Biochemist: The target is the bacterial putative septation protein SpoVG, and the binder is an antibody Fv.

Target: MQITDVKIRKVATEGRMKALASITLDHEFVVHDLRIIEGSSGLFVAMPSKRTPEGIFRDIAHPINGEMRQKVEAAVLETYSNMDVEILDPQHVSYGTHE

Starting design: VH: EVQLVQSGAEVKKPGASVKVSCKASGYTFTDGDMYWVRQAPGQGLEWIGEIFPRYGHLNFNEKFKSRATLTVDTSTSTAYLELSSLRSEDTAVYYCARYDFEHYWGQGTLVTVSS VL: DIQMTQSPSSLSASVGDRVTITCKASQNIGTSLAWFQQKPGKAPKGLIRSASTLDSGVPSRFSGSGSGTDFTLTISSLQPEDFATYYCQQGYNGTMTFGQGTKVEIK

Here is the predicted structure of the unmutated complex.
Amino acid sequence: MQITDVKIRKVATEGRMKALASITLDHEFVVHDLRIIEGSSGLFVAMPSKRTPEGIFRDIAHPINGEMRQKVEAAVLETYSNMDVEILDPQHVSYGTHE
Amino acid sequence: EVQLVQSGAEVKKPGASVKVSCKASGYTFTDGDMYWVRQAPGQGLEWIGEIFPRYGHLNFNEKFKSRATLTVDTSTSTAYLELSSLRSEDTAVYYCARYDFEHYWGQGTLVTVSS
Amino acid sequence: DIQMTQSPSSLSASVGDRVTITCKASQNIGTSLAWFQQKPGKAPKGLIRSASTLDSGVPSRFSGSGSGTDFTLTISSLQPEDFATYYCQQGYNGTMTFGQGTKVEIK
């Protein structure tokens, strides 16, 4: 299973969530609402989730093995990193500061 | 104010386990990435792992992955580190820390593994 | 794993001196680098995030610079409260690694 497209929308506001992402699988299936999150050991990719009645978040779409999870994360984060190199000032209209 | 208050010092025998707590206040607990670091006497800082409760994110230094467990109790805003199969070289001060653009640290917990 | 190498391991300096500490990463980490200060018996305290951004309440005599693999912490005019051990820390690509530390001692 190959990731055949990655689309990213950067979030211009302050916070741990840096971007939203969508991935296309084998040119045939799209998953929306992946999130690029800044953690203490660097960026990671959170899967689309819904809040349960208990107040926890549960993934609604996710890789079922470590190889596929790594493939998704690498593709999304590489695409994100290339956007940072090309953007010298904010590309998003924002009501906050640059940070 | 962000505050991280850790449990008291522990003395353990080799082969035992220890569970260190870190109670957080001054922020929405699930919105923070938390990590654990240890410092052996006279030594530098060594990362153990991280947990980001909101996203269910866990990540470990490979050195500790087989022996370390990170958990949280969101009802008490408390994070836990459990380290099993203790050895004398596990004697260290154990710190919890929060990352939210800046780094906030607990006061440390001395764990002594008697030889 | 990304190795972080600090230089020097220790230094002696006088109040008022300019102090420079370097940190080298074994691979490109962009600006994913922080600096910490630790005094004996205390937890580390954050100084610099993202290579060059001062944390809240950190005196302006502290500055950080660099990107990629080479990073510098500078104390422009050393004060008595600055005698401590300093650590760089990378948080890039799923790992966290600290430099071995630089002890700044009174001359």

Where is the site?

Structural biologist: It centres on a target loop, G39, S40, S41 and G42, flanked by strand residues including I37, E38, F44, A46 and F57, with R16 on another loop. Numbering runs sequentially along each chain, not by an antibody scheme. All structures and effects here are computed predictions, not measurements, and real binding may differ. Each mutant is built on the best design so far, the incumbent, and compared with it.

Biochemist: Would D to N at heavy position 31, with Y to T at heavy 99, help or hurt the interaction?

Structural biologist: Hurt, and badly, the prediction says. Heavy Y99 hydrogen-bonds to target E38 and lies against E38, G39 and S40, while heavy D31 only grazes target R16. The mutant has no reliable placement. Threonine may be too small to cover the loop, but the two mutations cannot be separated.

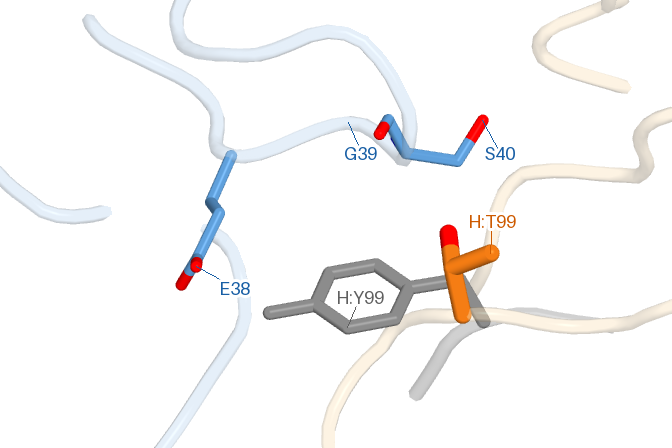
Y to T at heavy 99, overlaid on the incumbent's pose, with the old side chain gray, the new one orange and target E38, G39 and S40 blue. In every panel, a dashed line is a polar contact in that particular model; some don't hold up in repeat predictions, and the text doesn't count them.

Biochemist: With R to F at heavy 54 and Y to F at heavy 99, does the binder become less sticky?

Structural biologist: Yes, it is predicted to be far less sticky. Heavy R54 rests on target F57, near the like charge of target R35. Phenylalanine removes that charge, and at heavy 99 it removes the ring's hydroxyl. No trustworthy complex emerges to show which loss matters.

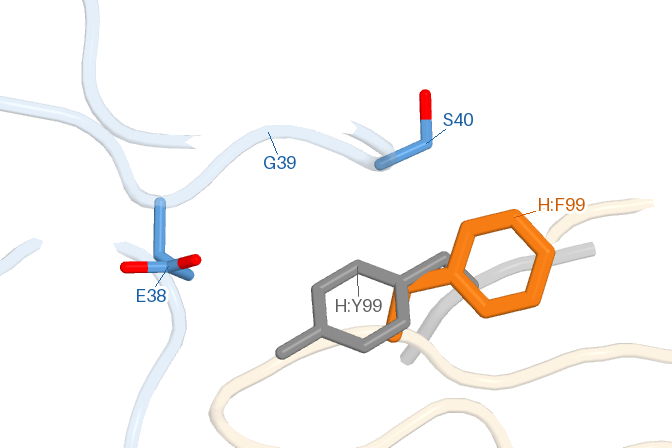
Y to F at heavy 99, beside target E38, G39 and S40.

Biochemist: With G to N at heavy 56 and Y to W at heavy 99, would it lose grip?

Structural biologist: No, its predicted grip tightens greatly, and this becomes the incumbent. Heavy G56 has no consistent contact, whereas asparagine hydrogen-bonds to target D59 and the backbone of target F57. Tryptophan gives up the hydrogen bond to target E38 but still covers E38, G39 and S40, adding packing and a backbone hydrogen bond with target R16. Both the new polar anchor and the broader ring may contribute.

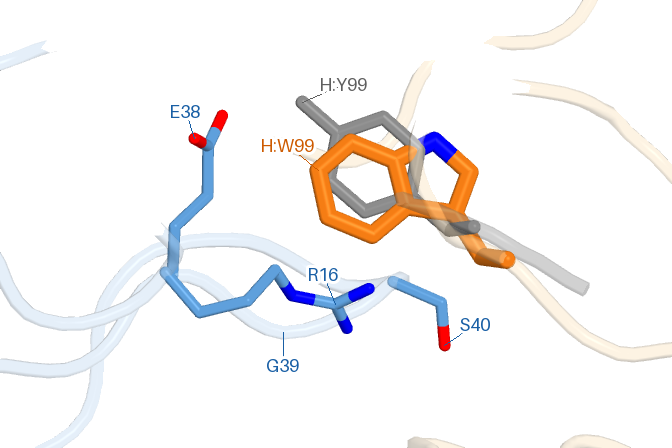
Y to W at heavy 99, with target R16, E38, G39 and S40.

Biochemist: Does R to K at heavy 54 sacrifice binding strength?

Structural biologist: Yes, predicted strength drops. In this incumbent, the arginine also hydrogen-bonds to target S49. Lysine stays against target F57, joined by heavy T30, and is no longer close to target R35, but the S49 bond disappears. Arginine's longer reach and branched donor group may outweigh the charge repulsion.

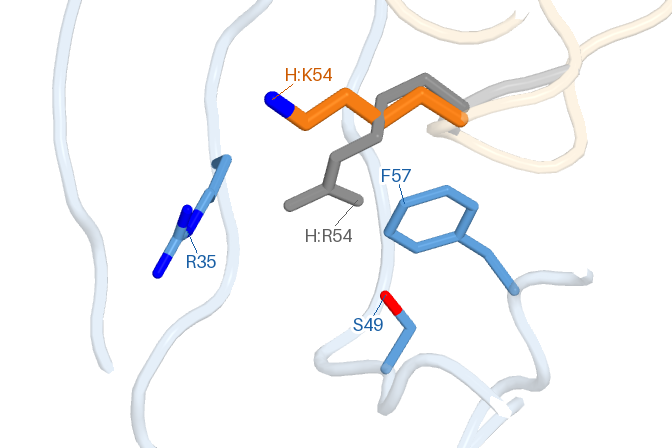
R to K at heavy 54, near target R35, S49 and F57.

Biochemist: Does Y to I at heavy 55, with T to W at light 95, leave binding unchanged?

Structural biologist: No, expected binding falls steeply. Heavy Y55 covers the hydrophobic patch of target I37, F44 and A46, and light T95 shares a backbone hydrogen bond with target S41. Isoleucine might fit the patch poorly, or tryptophan might crowd the loop, but the mutant's position is too uncertain to tell.

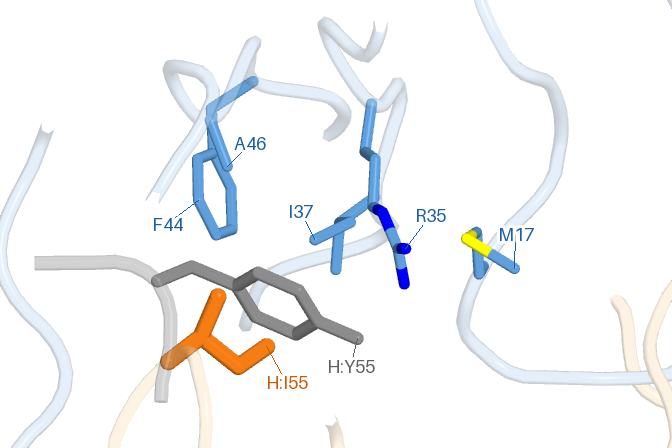
Y to I at heavy 55, with target residues including I37, F44 and A46.

Biochemist: Would E to Y at heavy 50 help or hurt?

Structural biologist: It is predicted to hurt severely. The glutamate hydrogen-bonds to target S40 and S41 and to the S40 backbone; with tyrosine, no dependable arrangement appears. A carboxylate suits this cluster of donors, and a bulky neutral ring probably cannot replace it.

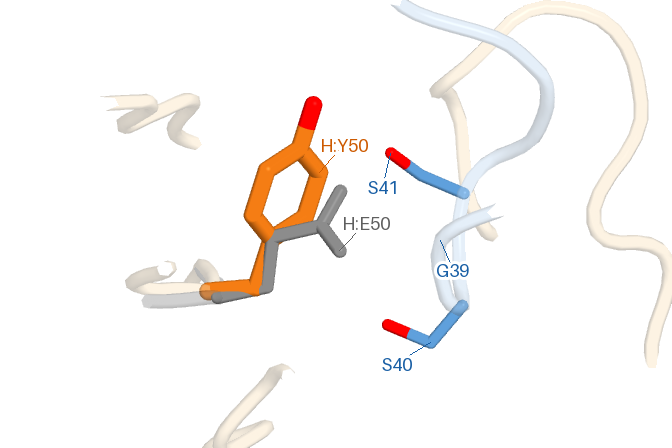
E to Y at heavy 50, overlaid on the incumbent's pose beside target G39, S40 and S41.

Biochemist: Does G to P at light 91 make the binder less sticky?

Structural biologist: Yes, less sticky as modelled. Proline keeps glycine's backbone hydrogen bond with target G42, and heavy D33 gains contact with target S40, but light T95 loses its backbone bond to target S41. The rigid ring may shift the light-chain loop out of its preferred shape.

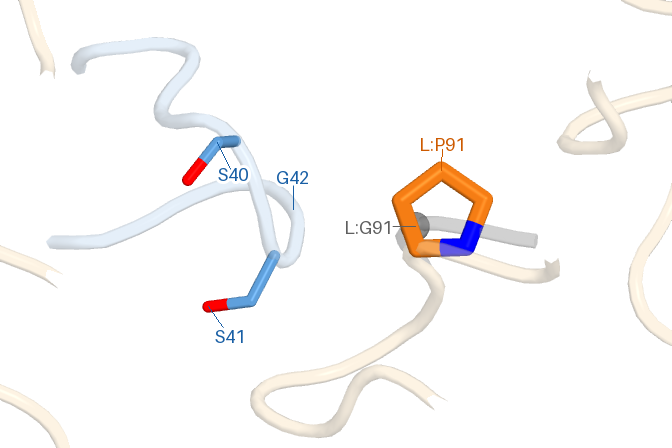
G to P at light 91, with target S40, S41 and G42.

Biochemist: Would E to Q at heavy 50, with N to L at light 93, loosen its grip?

Structural biologist: Yes, the computed grip loosens greatly, with no credible bound position. Light N93 only brushes target S41 and G42, whereas heavy E50 bonds to both target serines. Glutamine keeps the shape without the charge, so I suspect the carboxylate matters, although leucine may share the blame.

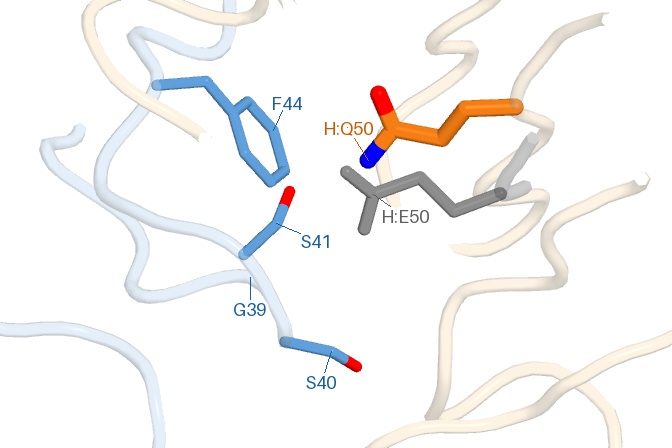
E to Q at heavy 50, near target G39, S40, S41 and F44.

Biochemist: Does W to M at heavy 99, with N to H at light 93, sacrifice strength?

Structural biologist: Yes, binding is predicted to weaken. Methionine still meets target R16, G39 and S40, but lacks tryptophan's E38 contact and backbone bond to R16. Light 93 goes from a glancing contact to a backbone hydrogen bond with target S41. That gain may not compensate for losing a broad, flat ring.

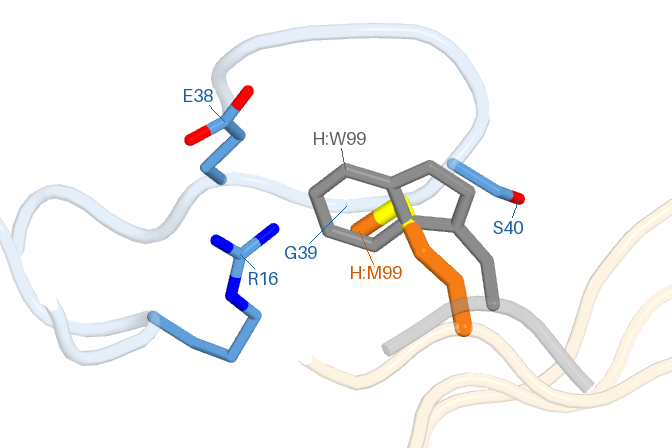
W to M at heavy 99, beside target R16, E38, G39 and S40.

Biochemist: Does D to E at heavy 33 leave binding unchanged?

Structural biologist: No, predicted binding goes up, making this the incumbent. Glutamate keeps aspartate's contact with target G39 and its hydrogen bonds to the side chain and backbone of target S40, and now also packs against S40. Elsewhere, heavy F101 reaches target E38, while heavy W99 loses its packing on target R16 and light T95 its bond to target S41. The extra methylene plausibly seats the same acid more snugly.

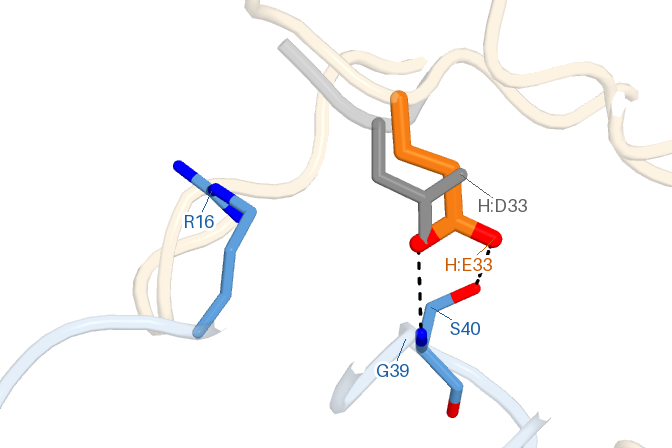
D to E at heavy 33, with target R16, G39 and S40.

Biochemist: Would Y to P at heavy 55 help or hurt?

Structural biologist: Hurt, by a wide predicted margin. Tyrosine spans target I37, F44 and A46, while the proline mutant cannot be placed reliably. Proline probably leaves that patch uncovered and may also distort the binder's backbone.

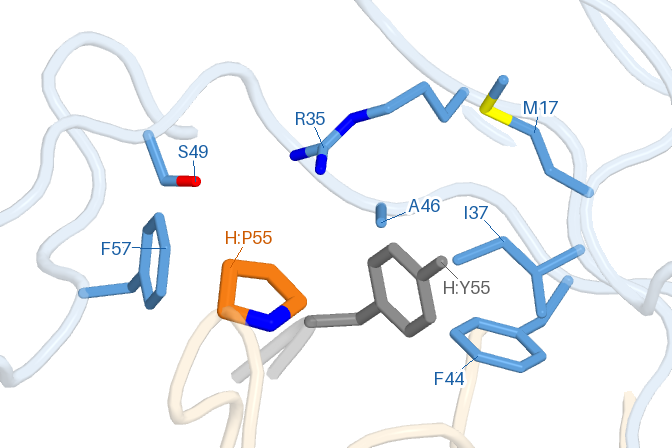
Y to P at heavy 55, with target residues including I37, F44, A46 and F57.

Biochemist: With H to V at heavy 57 and G to H at light 91, is the binder less sticky?

Structural biologist: Yes, it is expected to be much less sticky, and its placement becomes uncertain. Heavy H57 leans on target F44, and light G91 bonds backbone to backbone with target G42. Losing a ring at the first or crowding the second could each be responsible.

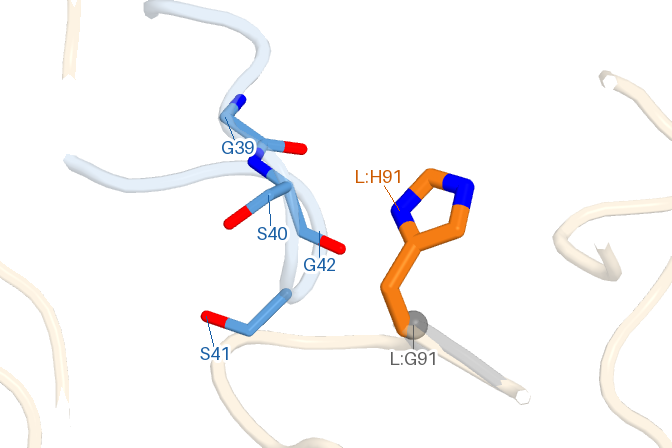
G to H at light 91, overlaid on the incumbent's pose beside target G39 through G42.

Biochemist: With T to I at light 95, would it lose grip?

Structural biologist: No, the modelled grip stays about the same, so the incumbent stands. Threonine by now only skims target S41, as does isoleucine, which suggests this side chain contributes little. Heavy F101 loses contact with target G15 and E38 at no evident cost.

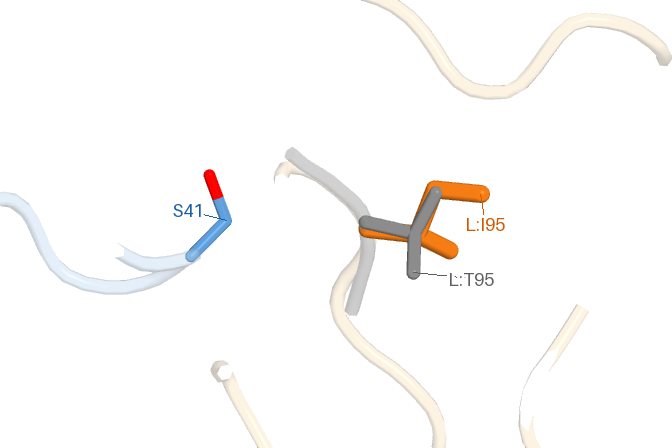
T to I at light 95, near target S41.

Biochemist: Does W to Y at heavy 99, with T to G at light 95, sacrifice strength?

Structural biologist: Yes, computed strength declines. Tyrosine keeps target G39 and S40 but trades E38 for R16. Glycine, like threonine, hardly reaches target S41. Heavy N59 also loses its hydrogen bond to target S41, and heavy F101 its contact with target E38. Tryptophan may be the better fit, though glycine's flexibility could contribute.

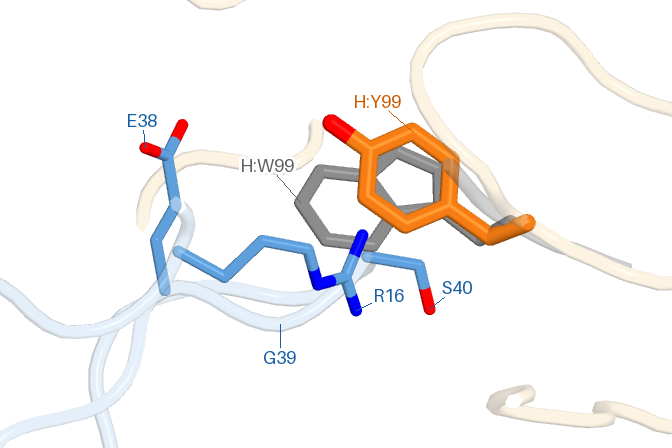
W to Y at heavy 99, with target R16, E38, G39 and S40.

Biochemist: Do D to N at heavy 31 and E to N at heavy 33 leave binding unchanged?

Structural biologist: No, predicted binding drops sharply, leaving no convincing complex. Heavy D31 scarcely meets target R16, but heavy E33 holds target S40 through hydrogen bonds. A shorter, neutral residue at 33 seems the likelier cause, although both mutations remove negative charge and neither is tested alone.

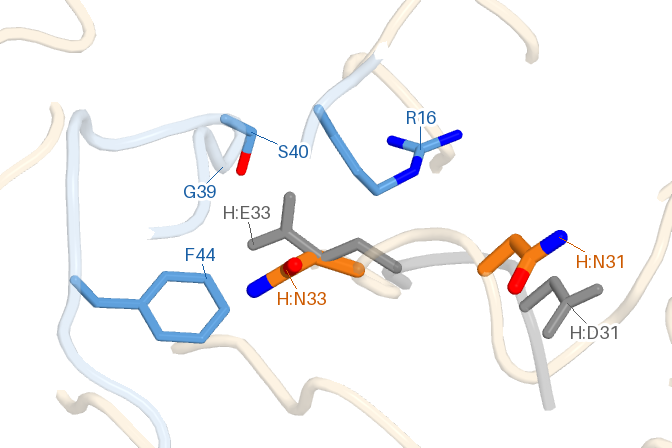
E to N at heavy 33 and D to N at heavy 31, overlaid on the incumbent's pose with target R16, G39, S40 and F44.

Biochemist: Would N to K at light 93 help or hurt?

Structural biologist: Neither, really, in the prediction, so asparagine stays. In this incumbent it has a backbone hydrogen bond with target S41, and lysine keeps it. A bond between backbones presumably depends little on this side chain.

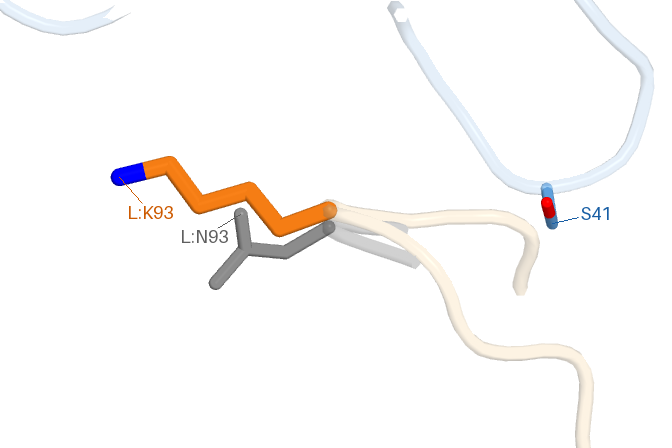
N to K at light 93, beside target S41.

Biochemist: Does H to S at heavy 57 make it less sticky?

Structural biologist: Yes, far less sticky by prediction. Serine still touches target F44, and light Y92 gains a backbone bond with target S41. However, heavy N56 loses its packing against target D59, and heavy N59 its hydrogen bond to target S41. The histidine ring may therefore help position its neighbours.

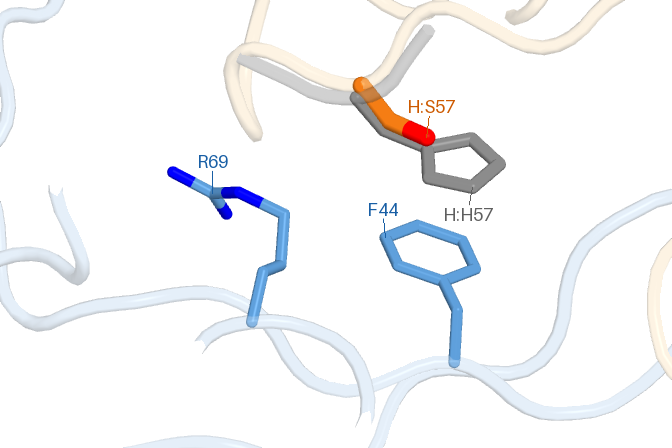
H to S at heavy 57, with target F44 and R69.

Biochemist: With F to Y at heavy 52 and Y to L at heavy 55, would it lose grip?

Structural biologist: Yes, a great deal of its predicted grip. Heavy F52 contacts target R16 and F44, but tyrosine keeps only R16. Leucine at heavy 55 still meets target I37, F44 and A46. The added hydroxyl may displace the ring at 52, or leucine may fill its patch less well; the contacts alone hardly explain so large a loss.

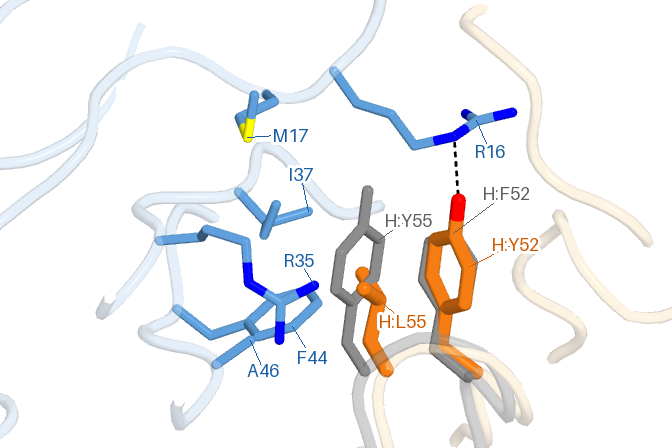
Y to L at heavy 55 and F to Y at heavy 52, with target residues including R16, I37, F44 and A46.

Biochemist: Which design is best overall?

Structural biologist: The one carrying D to E at heavy 33, G to N at heavy 56 and Y to W at heavy 99. It is predicted to bind far better than the start, with a confidently modelled interface.

Final design: VH: EVQLVQSGAEVKKPGASVKVSCKASGYTFTDGEMYWVRQAPGQGLEWIGEIFPRYNHLNFNEKFKSRATLTVDTSTSTAYLELSSLRSEDTAVYYCARWDFEHYWGQGTLVTVSS VL: DIQMTQSPSSLSASVGDRVTITCKASQNIGTSLAWFQQKPGKAPKGLIRSASTLDSGVPSRFSGSGSGTDFTLTISSLQPEDFATYYCQQGYNGTMTFGQGTKVEIK

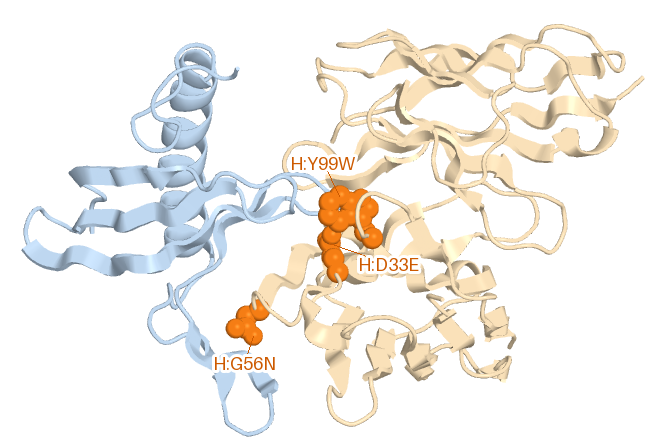
The whole final complex, with the target pale blue, the binder pale orange and side chains that differ from the start as orange spheres.

Biochemist: What does this target want from a binder?

Structural biologist: The predictions favor acids facing its serine loop: glutamate at heavy 33 for target S40, and at heavy 50 for target S40 and S41. They favor tryptophan at heavy 99 across target E38 to S40, together with asparagine at heavy 56 bonding to target F57 and D59. Around target F44, the preferred design keeps the rings of heavy F52, Y55 and H57, and arginine beats lysine at heavy 54. Heavy D100 forms a salt bridge with target R16, though no mutant tests it.

The light chain holds target S41 and G42 mainly through backbone bonds. Glycine is favored at light 91, while lysine at light 93 and isoleucine at light 95 are tolerated without gain. The predictions argue against neutralizing the acids, shrinking the rings, or placing proline at heavy 55 or light 91, though several of those warnings rest on paired mutations.